# Shaping a nanobody against ComG operon protein 5

The surface we followed was a patch of beta strands and neighbouring loops, where charged, polar and aromatic side chains lay close together. It belonged to our target, ComG operon protein 5 from Planococcus, and the sequence here may be just one domain of that protein.

Target sequence: MLSLSMFFIVFGTLLPTFQYTQQAMHLKKEKMVAFETMHEGAKQIASGTVSGQRTVDGTLYRWEFSGDLCVSYENYRGEHETVCLN

The binder was a nanobody of 120 residues, which at first could not be placed on the target with confidence.

Starting design: QVQLQESGGGLVQPGGSLRLSCAASGLISDVNSTSWYRQAPGKERELVATTRSISGSTQYADSVKGRFTISRDNAKNTVSLQMNSLKPEDTAVYYCNLREFVGLDLEDYWGQGTQVTVSS

This is the structural model for those sequences.
């Protein structure tokens, strides 16, 4: 039978790790959408379009080509993210 | 050139309600989100509630979930925060924030704040 101290140690480590992993996965999903948006923007550059946007799961991703192709968005935590293709 | 004006703050007893309003004026073209923040004396400013302009999705701080509701009236160009079941720890200056895209940059606009005081 596990003691209360062993039970507390296990829950004290598993719960924080689970929450961190869920946050990291959400941020990674949003970054994947940003790269998908960049890919869609790249297709449009050939036809003369130099900026655009799309909304996925309530987040607006705006892309622009001005020397570099970049995508900007506000992540789910309210932080401004920019990714560029070099 | 966006200007924000908060209203609706005041003194209220614990368990009471207040409704804050934020009116936006000026040229508004590419609003990404509108939010309410609060700052108690000696503490860091914290996010209270956010609404995303295109999707209408909302997000709340854990401390206010179920008690506060953010809503937007696009016809009047206002965002409101309904605050119910107020507690002394909700005492703070409440600020309206609007984020808009200017190119790829997200620009912040802030109101001057409205005081909310919850005490007996």
């Amino acid at each position: 039978m596990l003691s209360l101290s062993m039970f507390f140690i296990v829950f004290g480590t598993l719960l924080p790790t689970f929450q961190y992993t869920q946050q990291a996965m959400h941020l990674k999903k949003e970054k994947m959408v940003a790269f998908e948006t960049m890919h869609e923007g790249a297709k449009q550059i050939a036809s003369g379009t130099v900026s655009g946007q799309r909304t996925v799961d309530g987040t607006l991703y705006r892309w622009e080509f001005s020397g570099d192709l970049c995508v900007s968005y506000e992540n789910y935590r309210g932080e401004h993210e920019t990714v560029c293709l070099n | 050139q966006v200007q924000l004006q908060e209203s609706g703050g005041g003194l209220v007893q614990p368990g009471g309600s207040l409704r804050l309003s934020c009116a936006a004026s000026g040229l508004i073209s590419d609003v990404n989100s509108t939010s309410w923040y609060r700052q108690a004396p000696g503490k860091e400013r914290e996010l209270v509630a956010t609404t995303r302009s295109i999707s209408g999705s909302t997000q709340y701080a854990d401390s206010v979930k179920g008690r506060f509701t953010i809503s937007r009236d696009n016809a009047k160009n206002t965002v409101s925060l309904q605050m119910n079941s107020l507690k002394p720890e909700d005492t703070a200056v409440y600020y309206c924030n609007l984020r808009e895209f200017v190119g790829l940059d997200l620009e912040d606009y802030w109101g001057q704040g409205t005081q909310v005081t919850v005490s007996s």

Every structure and verdict here came from computation, and no affinity was measured. Numbering runs sequentially along each chain, not by an antibody scheme. A script chose the mutations, and each trial was built on, and compared with, the best design so far.

## Trial 1: p.Arg52Asn

With p.Arg52Asn, predicted target engagement was comparable to that of the starting design. A long, positive side chain in the binder's CDR2 loop became short and neutral. Neither version had a reliable pose, so there were no contacts to interpret, and we kept the original.

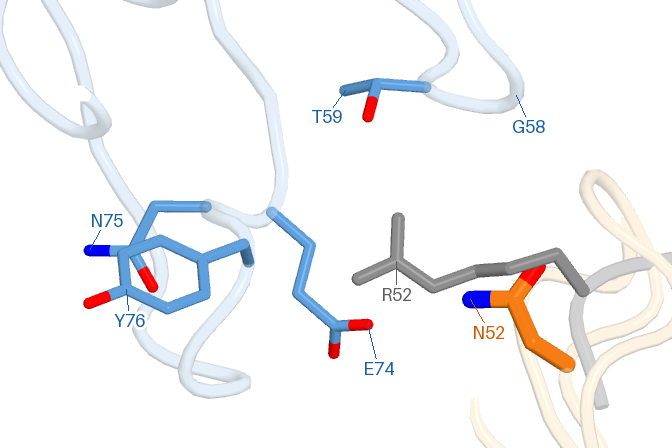
Close-up of p.Arg52Asn with target Gly58, Thr59, Glu74, Asn75 and Tyr76, showing the old side chain in gray, the new one in orange and target residues in blue. Each close-up shows one of several predicted models, with close polar atoms joined by dashes; the text follows the consensus of the predictions, so the two can differ.

## Trial 2: p.Leu104Gln

Basically, p.Leu104Gln pushed predicted binding downward. It put a polar amide in place of a hydrophobic side chain in the binder's CDR3. Losing that greasy surface may have mattered, but with both poses uncertain, we could only guess.

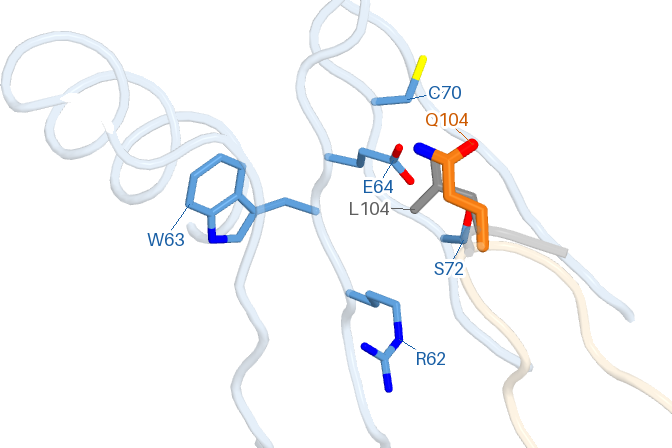
Close-up of p.Leu104Gln with target Arg62, Trp63, Glu64, Cys70 and Ser72.

## Trial 3: p.Arg52Gly

If p.Arg52Gly were tested, the prediction said, it should come out behind the starting design. Glycine removed the side chain and may have loosened CDR2. Since asparagine had been tolerated, lost charge alone seemed an unlikely cause, though again no dependable contacts could tell us.

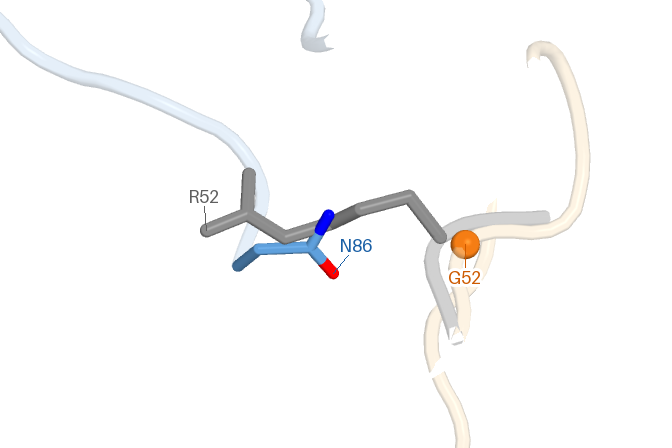
Close-up of p.Arg52Gly with target Asn86, the old binder laid onto the new pose.

## Trial 4: p.Asp30Phe + p.Arg52Leu + p.Gly103Pro

The model's output for p.Asp30Phe + p.Arg52Leu + p.Gly103Pro was impaired binding. The binder traded charges in CDR1 and CDR2 for hydrophobic groups and took a rigid proline into CDR3. Its placement remained uncertain, and we could not single out a cause.

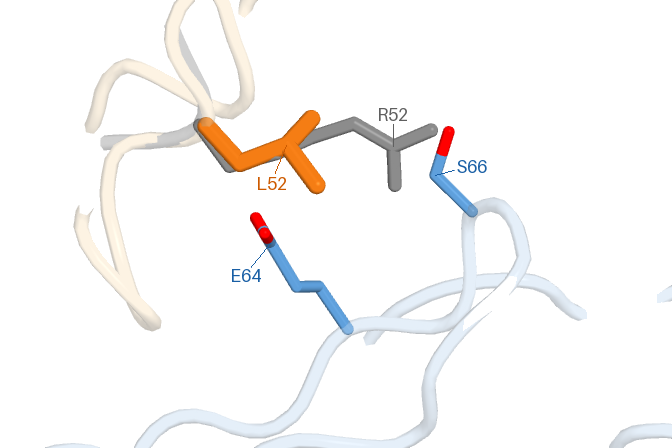
Close-up of p.Arg52Leu with target Glu64 and Ser66, the old binder laid onto the new pose.

## Trial 5: p.Phe101Trp

The mutation p.Phe101Trp appeared beneficial to predicted binding, and we carried it forward. For the first time, the binder settled into a credible pose, with this CDR3 tryptophan resting against target Leu60, Arg62, Ser72 and Tyr73. An indole is broader than a phenyl ring, and plausibly covered more of the leucine and the hydrocarbon stem of the arginine.

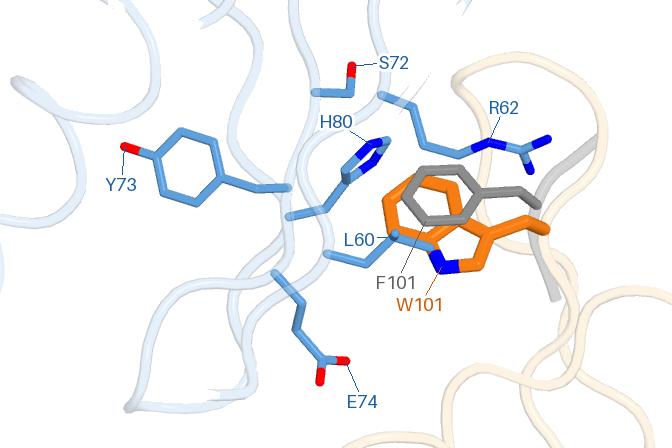
Close-up of p.Phe101Trp with target Leu60, Arg62, Ser72, Tyr73, Glu74 and His80.

## Trial 6: p.Arg99Trp + p.Asp105Thr + p.Leu106Ser

Under p.Arg99Trp + p.Asp105Thr + p.Leu106Ser, predicted engagement fell far below that of the best design so far. In CDR3, binder Arg99 had formed a salt bridge with target Glu74 and a hydrogen bond to the backbone of Gly78. Binder Leu106 had lain against target Glu74 and His80, while Asp105 only grazed that histidine. Now the pose was no longer reliable. Losing the charge pair or the hydrophobic cover could each have contributed.

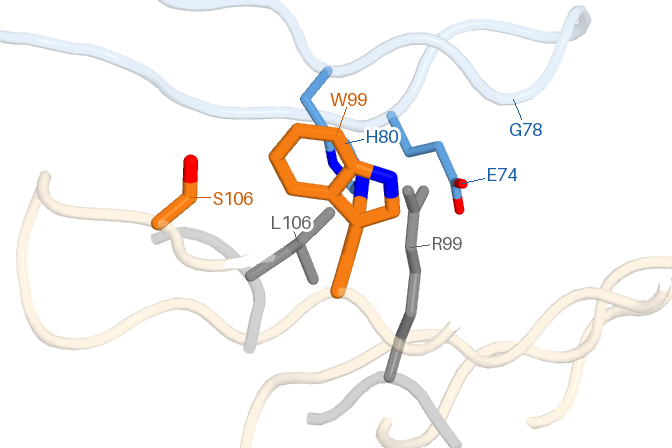
Close-up of p.Arg99Trp + p.Leu106Ser with target Glu74, Gly78 and His80.

## Trial 7: p.Ser33Thr

In short, p.Ser33Thr moved predicted binding down. This CDR1 position kept its hydroxyl and gained a methyl group, and both versions merely brushed target Glu74. Binder Ile54 even picked up packing against target Thr55, so the contacts did not explain the decline.

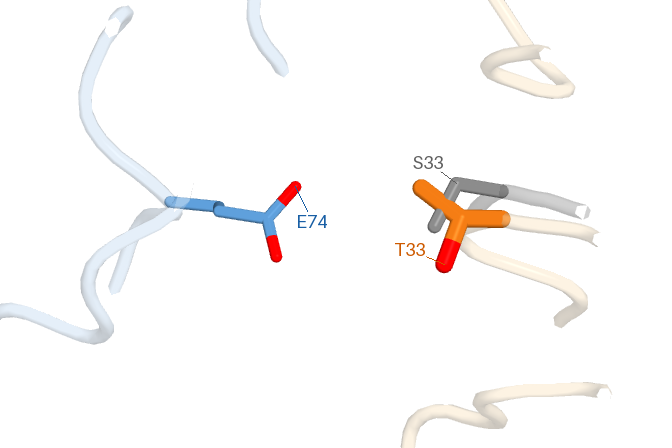
Close-up of p.Ser33Thr with target Glu74.

## Trial 8: p.Trp101Met

Put to the test, p.Trp101Met would be expected to finish far behind the best design so far. The binder's tryptophan had spanned target Leu60, Arg62, Ser72 and Tyr73, but methionine left no convincing pose. Taken with the original phenylalanine, this suggested that hydrophobicity was not enough, and that the site suited a broad, flat ring.

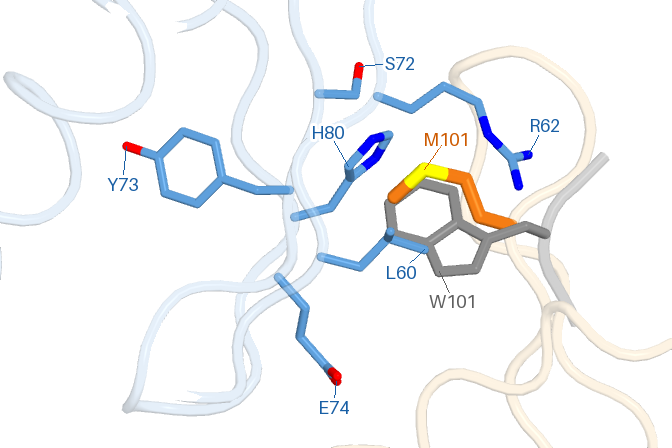
Close-up of p.Trp101Met with target Leu60, Arg62, Ser72, Tyr73, Glu74 and His80.

## Trial 9: p.Leu106Asp

For p.Leu106Asp, the model returned severely impaired binding. The binder's leucine had covered target Glu74 and His80, and with aspartate the placement became uncertain. We could infer two costs: less nonpolar surface, and a negative charge where it could repel the glutamate.

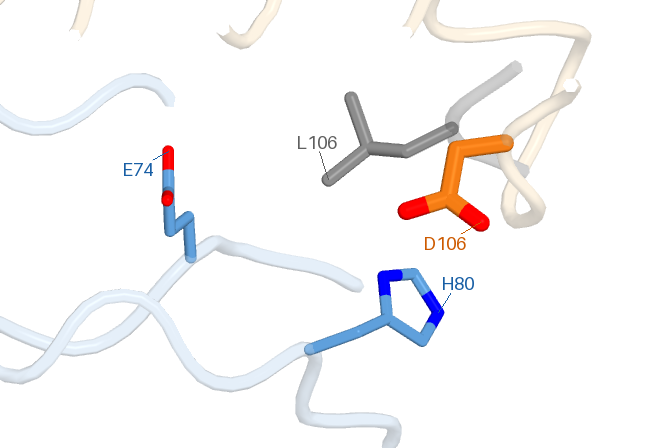
Close-up of p.Leu106Asp with target Glu74 and His80.

## Trial 10: p.Asn32Tyr

The mutation p.Asn32Tyr looked highly detrimental to predicted binding. Binder Asn32, in CDR1, had made a hydrogen bond to target Glu74, and the tyrosine variant had no trustworthy pose. Tyrosine can donate a hydrogen bond too, but its hydroxyl sits beyond a bulky ring, which probably did not fit the same geometry.

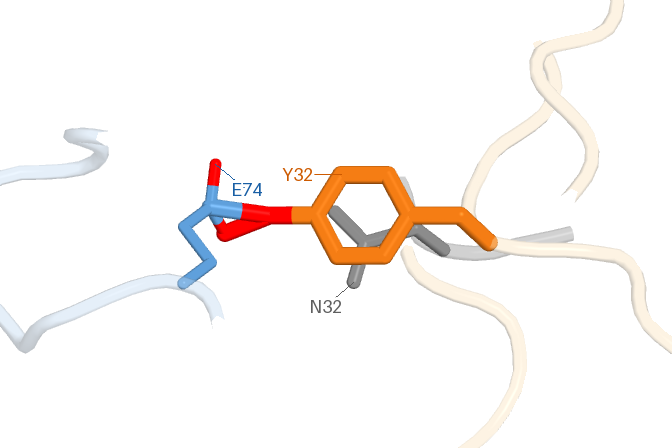
Close-up of p.Asn32Tyr with target Glu74.

## Trial 11: p.Leu106Phe

The predicted effect of p.Leu106Phe on engagement was a large improvement, and this became the best design so far. Phenylalanine kept the leucine's contacts with target Glu74 and His80 and also reached Tyr73. A larger, flat side chain plausibly fitted better among those rings.

The rest of the interface adjusted as well. Binder Ser33 gained a hydrogen bond to target Glu74, and binder Ser55 and Ser57 gained hydrogen bonds to the backbone of target Gly58. In exchange, binder Ile54 lost its packing on target Leu60, Trp101 let go of target Tyr73, and Gly103 lost a backbone hydrogen bond to target Arg62.

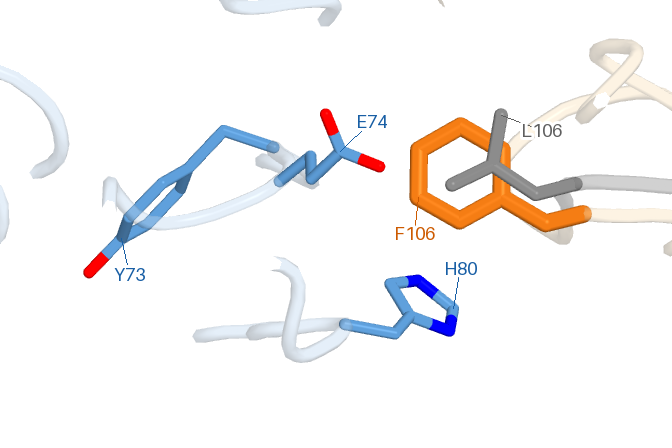
Close-up of p.Leu106Phe with target Tyr73, Glu74 and His80.

## Trial 12: p.Trp101Phe + p.Leu104Pro + p.Asp105Thr

Essentially, p.Trp101Phe + p.Leu104Pro + p.Asp105Thr sent predicted binding sharply downward, and left the pose in doubt. Binder Leu104 had nestled against target Arg62, Trp63, Glu64, Cys70 and Ser72, with backbone hydrogen bonds to Ser72 and His80. Proline lacks a backbone NH and might have disrupted that arrangement. But the binder also gave up the tryptophan over target Leu60, Arg62 and Ser72 and the aspartate against His80, so the blame could not be divided.

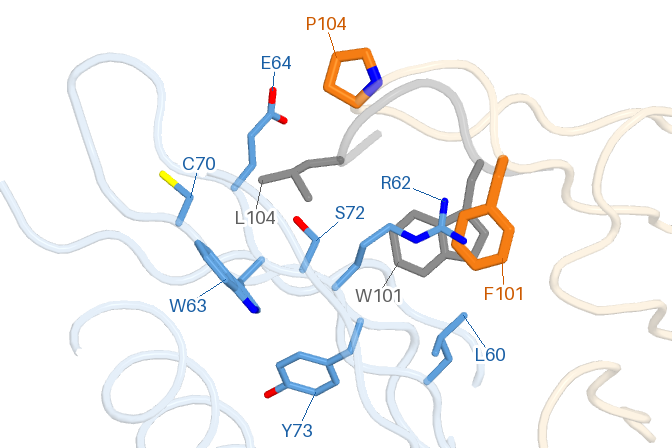
Close-up of p.Leu104Pro + p.Trp101Phe with target Leu60, Arg62, Trp63, Glu64, Cys70, Ser72 and Tyr73, the variant laid onto the earlier design's pose.

## Trial 13: p.Phe106Thr

In an experiment, p.Phe106Thr would be expected to trail the best design so far by a wide margin. The binder's ring had lain against target Tyr73, Glu74 and His80, and threonine gave no dependable placement. Threonine is uncharged, so repulsion could not be the whole story at this position. Nonpolar bulk seemed to matter.

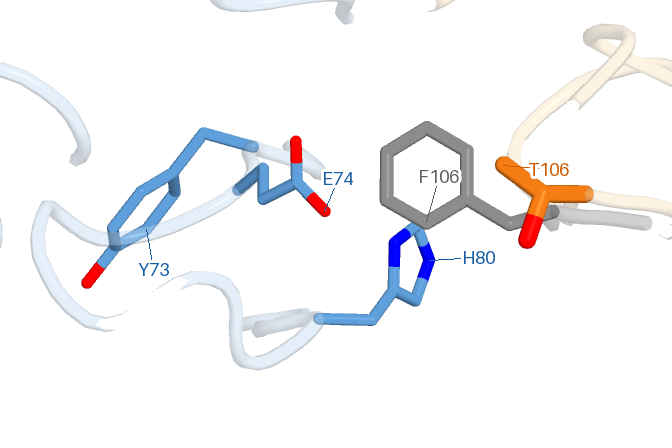
Close-up of p.Phe106Thr with target Tyr73, Glu74 and His80.

## Trial 14: p.Ile54Arg

The model reported weaker binding for p.Ile54Arg. This CDR2 isoleucine had only skimmed target Gln53 and Leu60, whereas arginine pressed against Leu60. Perhaps a charge was unwelcome beside the leucine, but the contacts gave no clear explanation. Closer contact did not guarantee a better design.

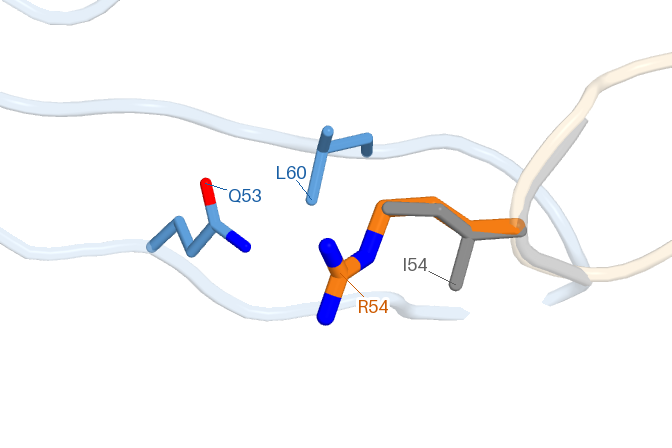
Close-up of p.Ile54Arg with target Gln53 and Leu60.

## Trial 15: p.Asp30Ser + p.Thr50Pro + p.Ser57Arg

Together, p.Asp30Ser + p.Thr50Pro + p.Ser57Arg appeared very harmful to predicted binding. The pose shifted, and binder position 30 exchanged its salt bridge with target Arg62 for a hydrogen bond. In CDR2, position 50 lost its faint touch on target Glu74, and position 57 its hydrogen bond to the backbone of target Gly58. Binder Ser55 came away from that glycine too. Both the lost charge pair and the displaced loop were plausible causes.

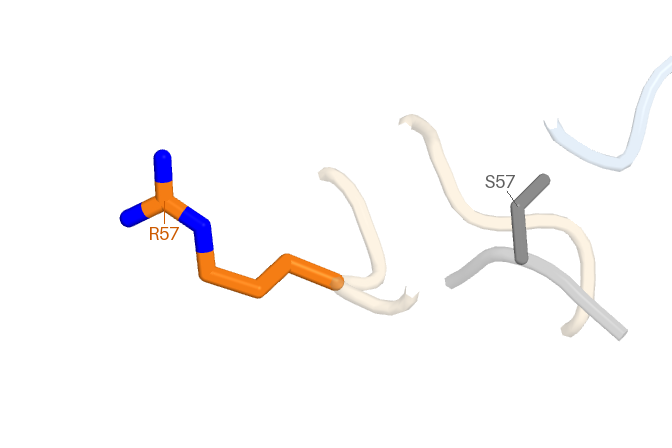
Close-up of p.Ser57Arg, the old binder laid onto the new pose, with no target residue close enough to be drawn.

## Trial 16: p.Ser33Thr + p.Arg99Lys + p.Asp108Ser

With p.Ser33Thr + p.Arg99Lys + p.Asp108Ser, predicted engagement improved, and we kept all three mutations. Binder Thr33 retained the serine's hydrogen bond to target Glu74 and added packing against it. Lys99 preserved the salt bridge to that glutamate and also lay against it, while giving up the arginine's bond to the backbone of target Gly78. Position 108 had no lasting target contact in either form.

Elsewhere, binder Gln59 settled against target Tyr76 and hydrogen-bonded to its backbone, while binder Arg52 lost its bonds to target Thr59 and Glu74, including a salt bridge. A snugger fit around Glu74 might explain the gain, but no mutation could take the credit alone. Remember that p.Ser33Thr by itself had fared worse in an earlier background.

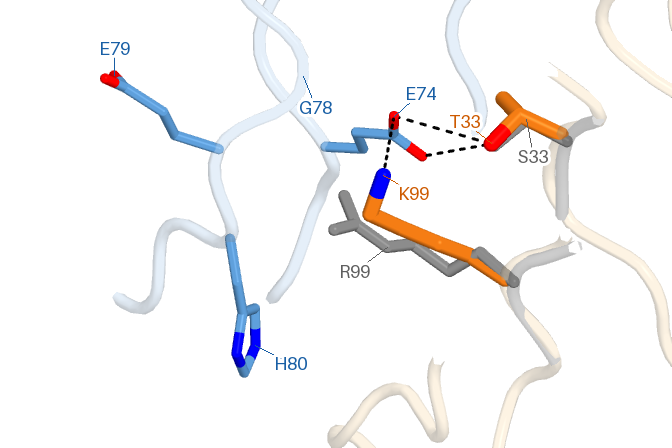
Close-up of p.Arg99Lys + p.Ser33Thr with target Glu74, Gly78, Glu79 and His80.

## Trial 17: p.Ser55Met + p.Leu104Pro + p.Phe106Met

Put simply, p.Ser55Met + p.Leu104Pro + p.Phe106Met drove predicted binding steeply down, and no secure pose remained. The binder lost the hydroxyl at position 55, where serine had bonded to target Gly58, and the ring against target Tyr73, Glu74 and His80. Proline also replaced the leucine that had lain across the target's strands. Any of these could have been costly.

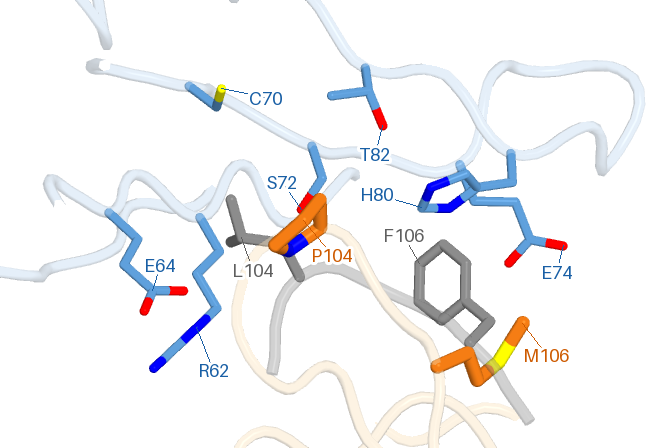
Close-up of p.Leu104Pro + p.Phe106Met with target Arg62, Glu64, Cys70, Ser72, Glu74, His80 and Thr82.

## What this target asks of a binder

The best design overall came from trial 16 and carried p.Ser33Thr + p.Arg99Lys + p.Phe101Trp + p.Leu106Phe + p.Asp108Ser. Its predicted binding was far better than at the start, and its modelled interface was confident.

Final design: QVQLQESGGGLVQPGGSLRLSCAASGLISDVNTTSWYRQAPGKERELVATTRSISGSTQYADSVKGRFTISRDNAKNTVSLQMNSLKPEDTAVYYCNLKEWVGLDFESYWGQGTQVTVSS

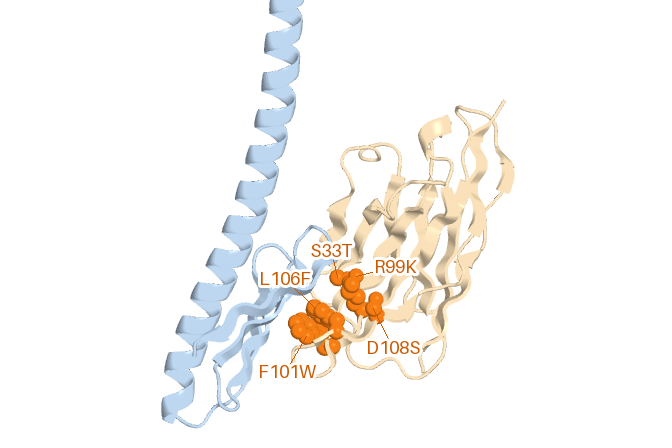
The whole final complex, with the target in pale blue, the binder in pale orange and side chains that differ from the start as orange spheres.

So what did the predictions favor? Above all, they favored large nonpolar side chains in CDR3, laid across the target's strands. That meant tryptophan at binder position 101, over target Leu60, Arg62 and Ser72, and phenylalanine at 106, against target Tyr73, Glu74 and His80. Between them, binder Leu104 supplied both packing and backbone hydrogen bonds, and Asp105 leaned on target His80.

Around target Glu74, the favored design offered compact hydrogen-bond donors at binder positions 32 and 33 and a positive charge at 99, while binder Asp30 paired with target Arg62. At the edges, binder Ser55 met target Gly58, Gln59 met target Tyr76, and framework Leu47 rested on target Arg77, though none of these was tested alone.

The predictions argued against shrinking the ring system at binder position 101, putting a small polar or acidic residue at 106, a bulky ring at 32, or arginine at 54. They also discouraged glutamine at 104, and every variant that introduced a proline fared worse, though always alongside other mutations.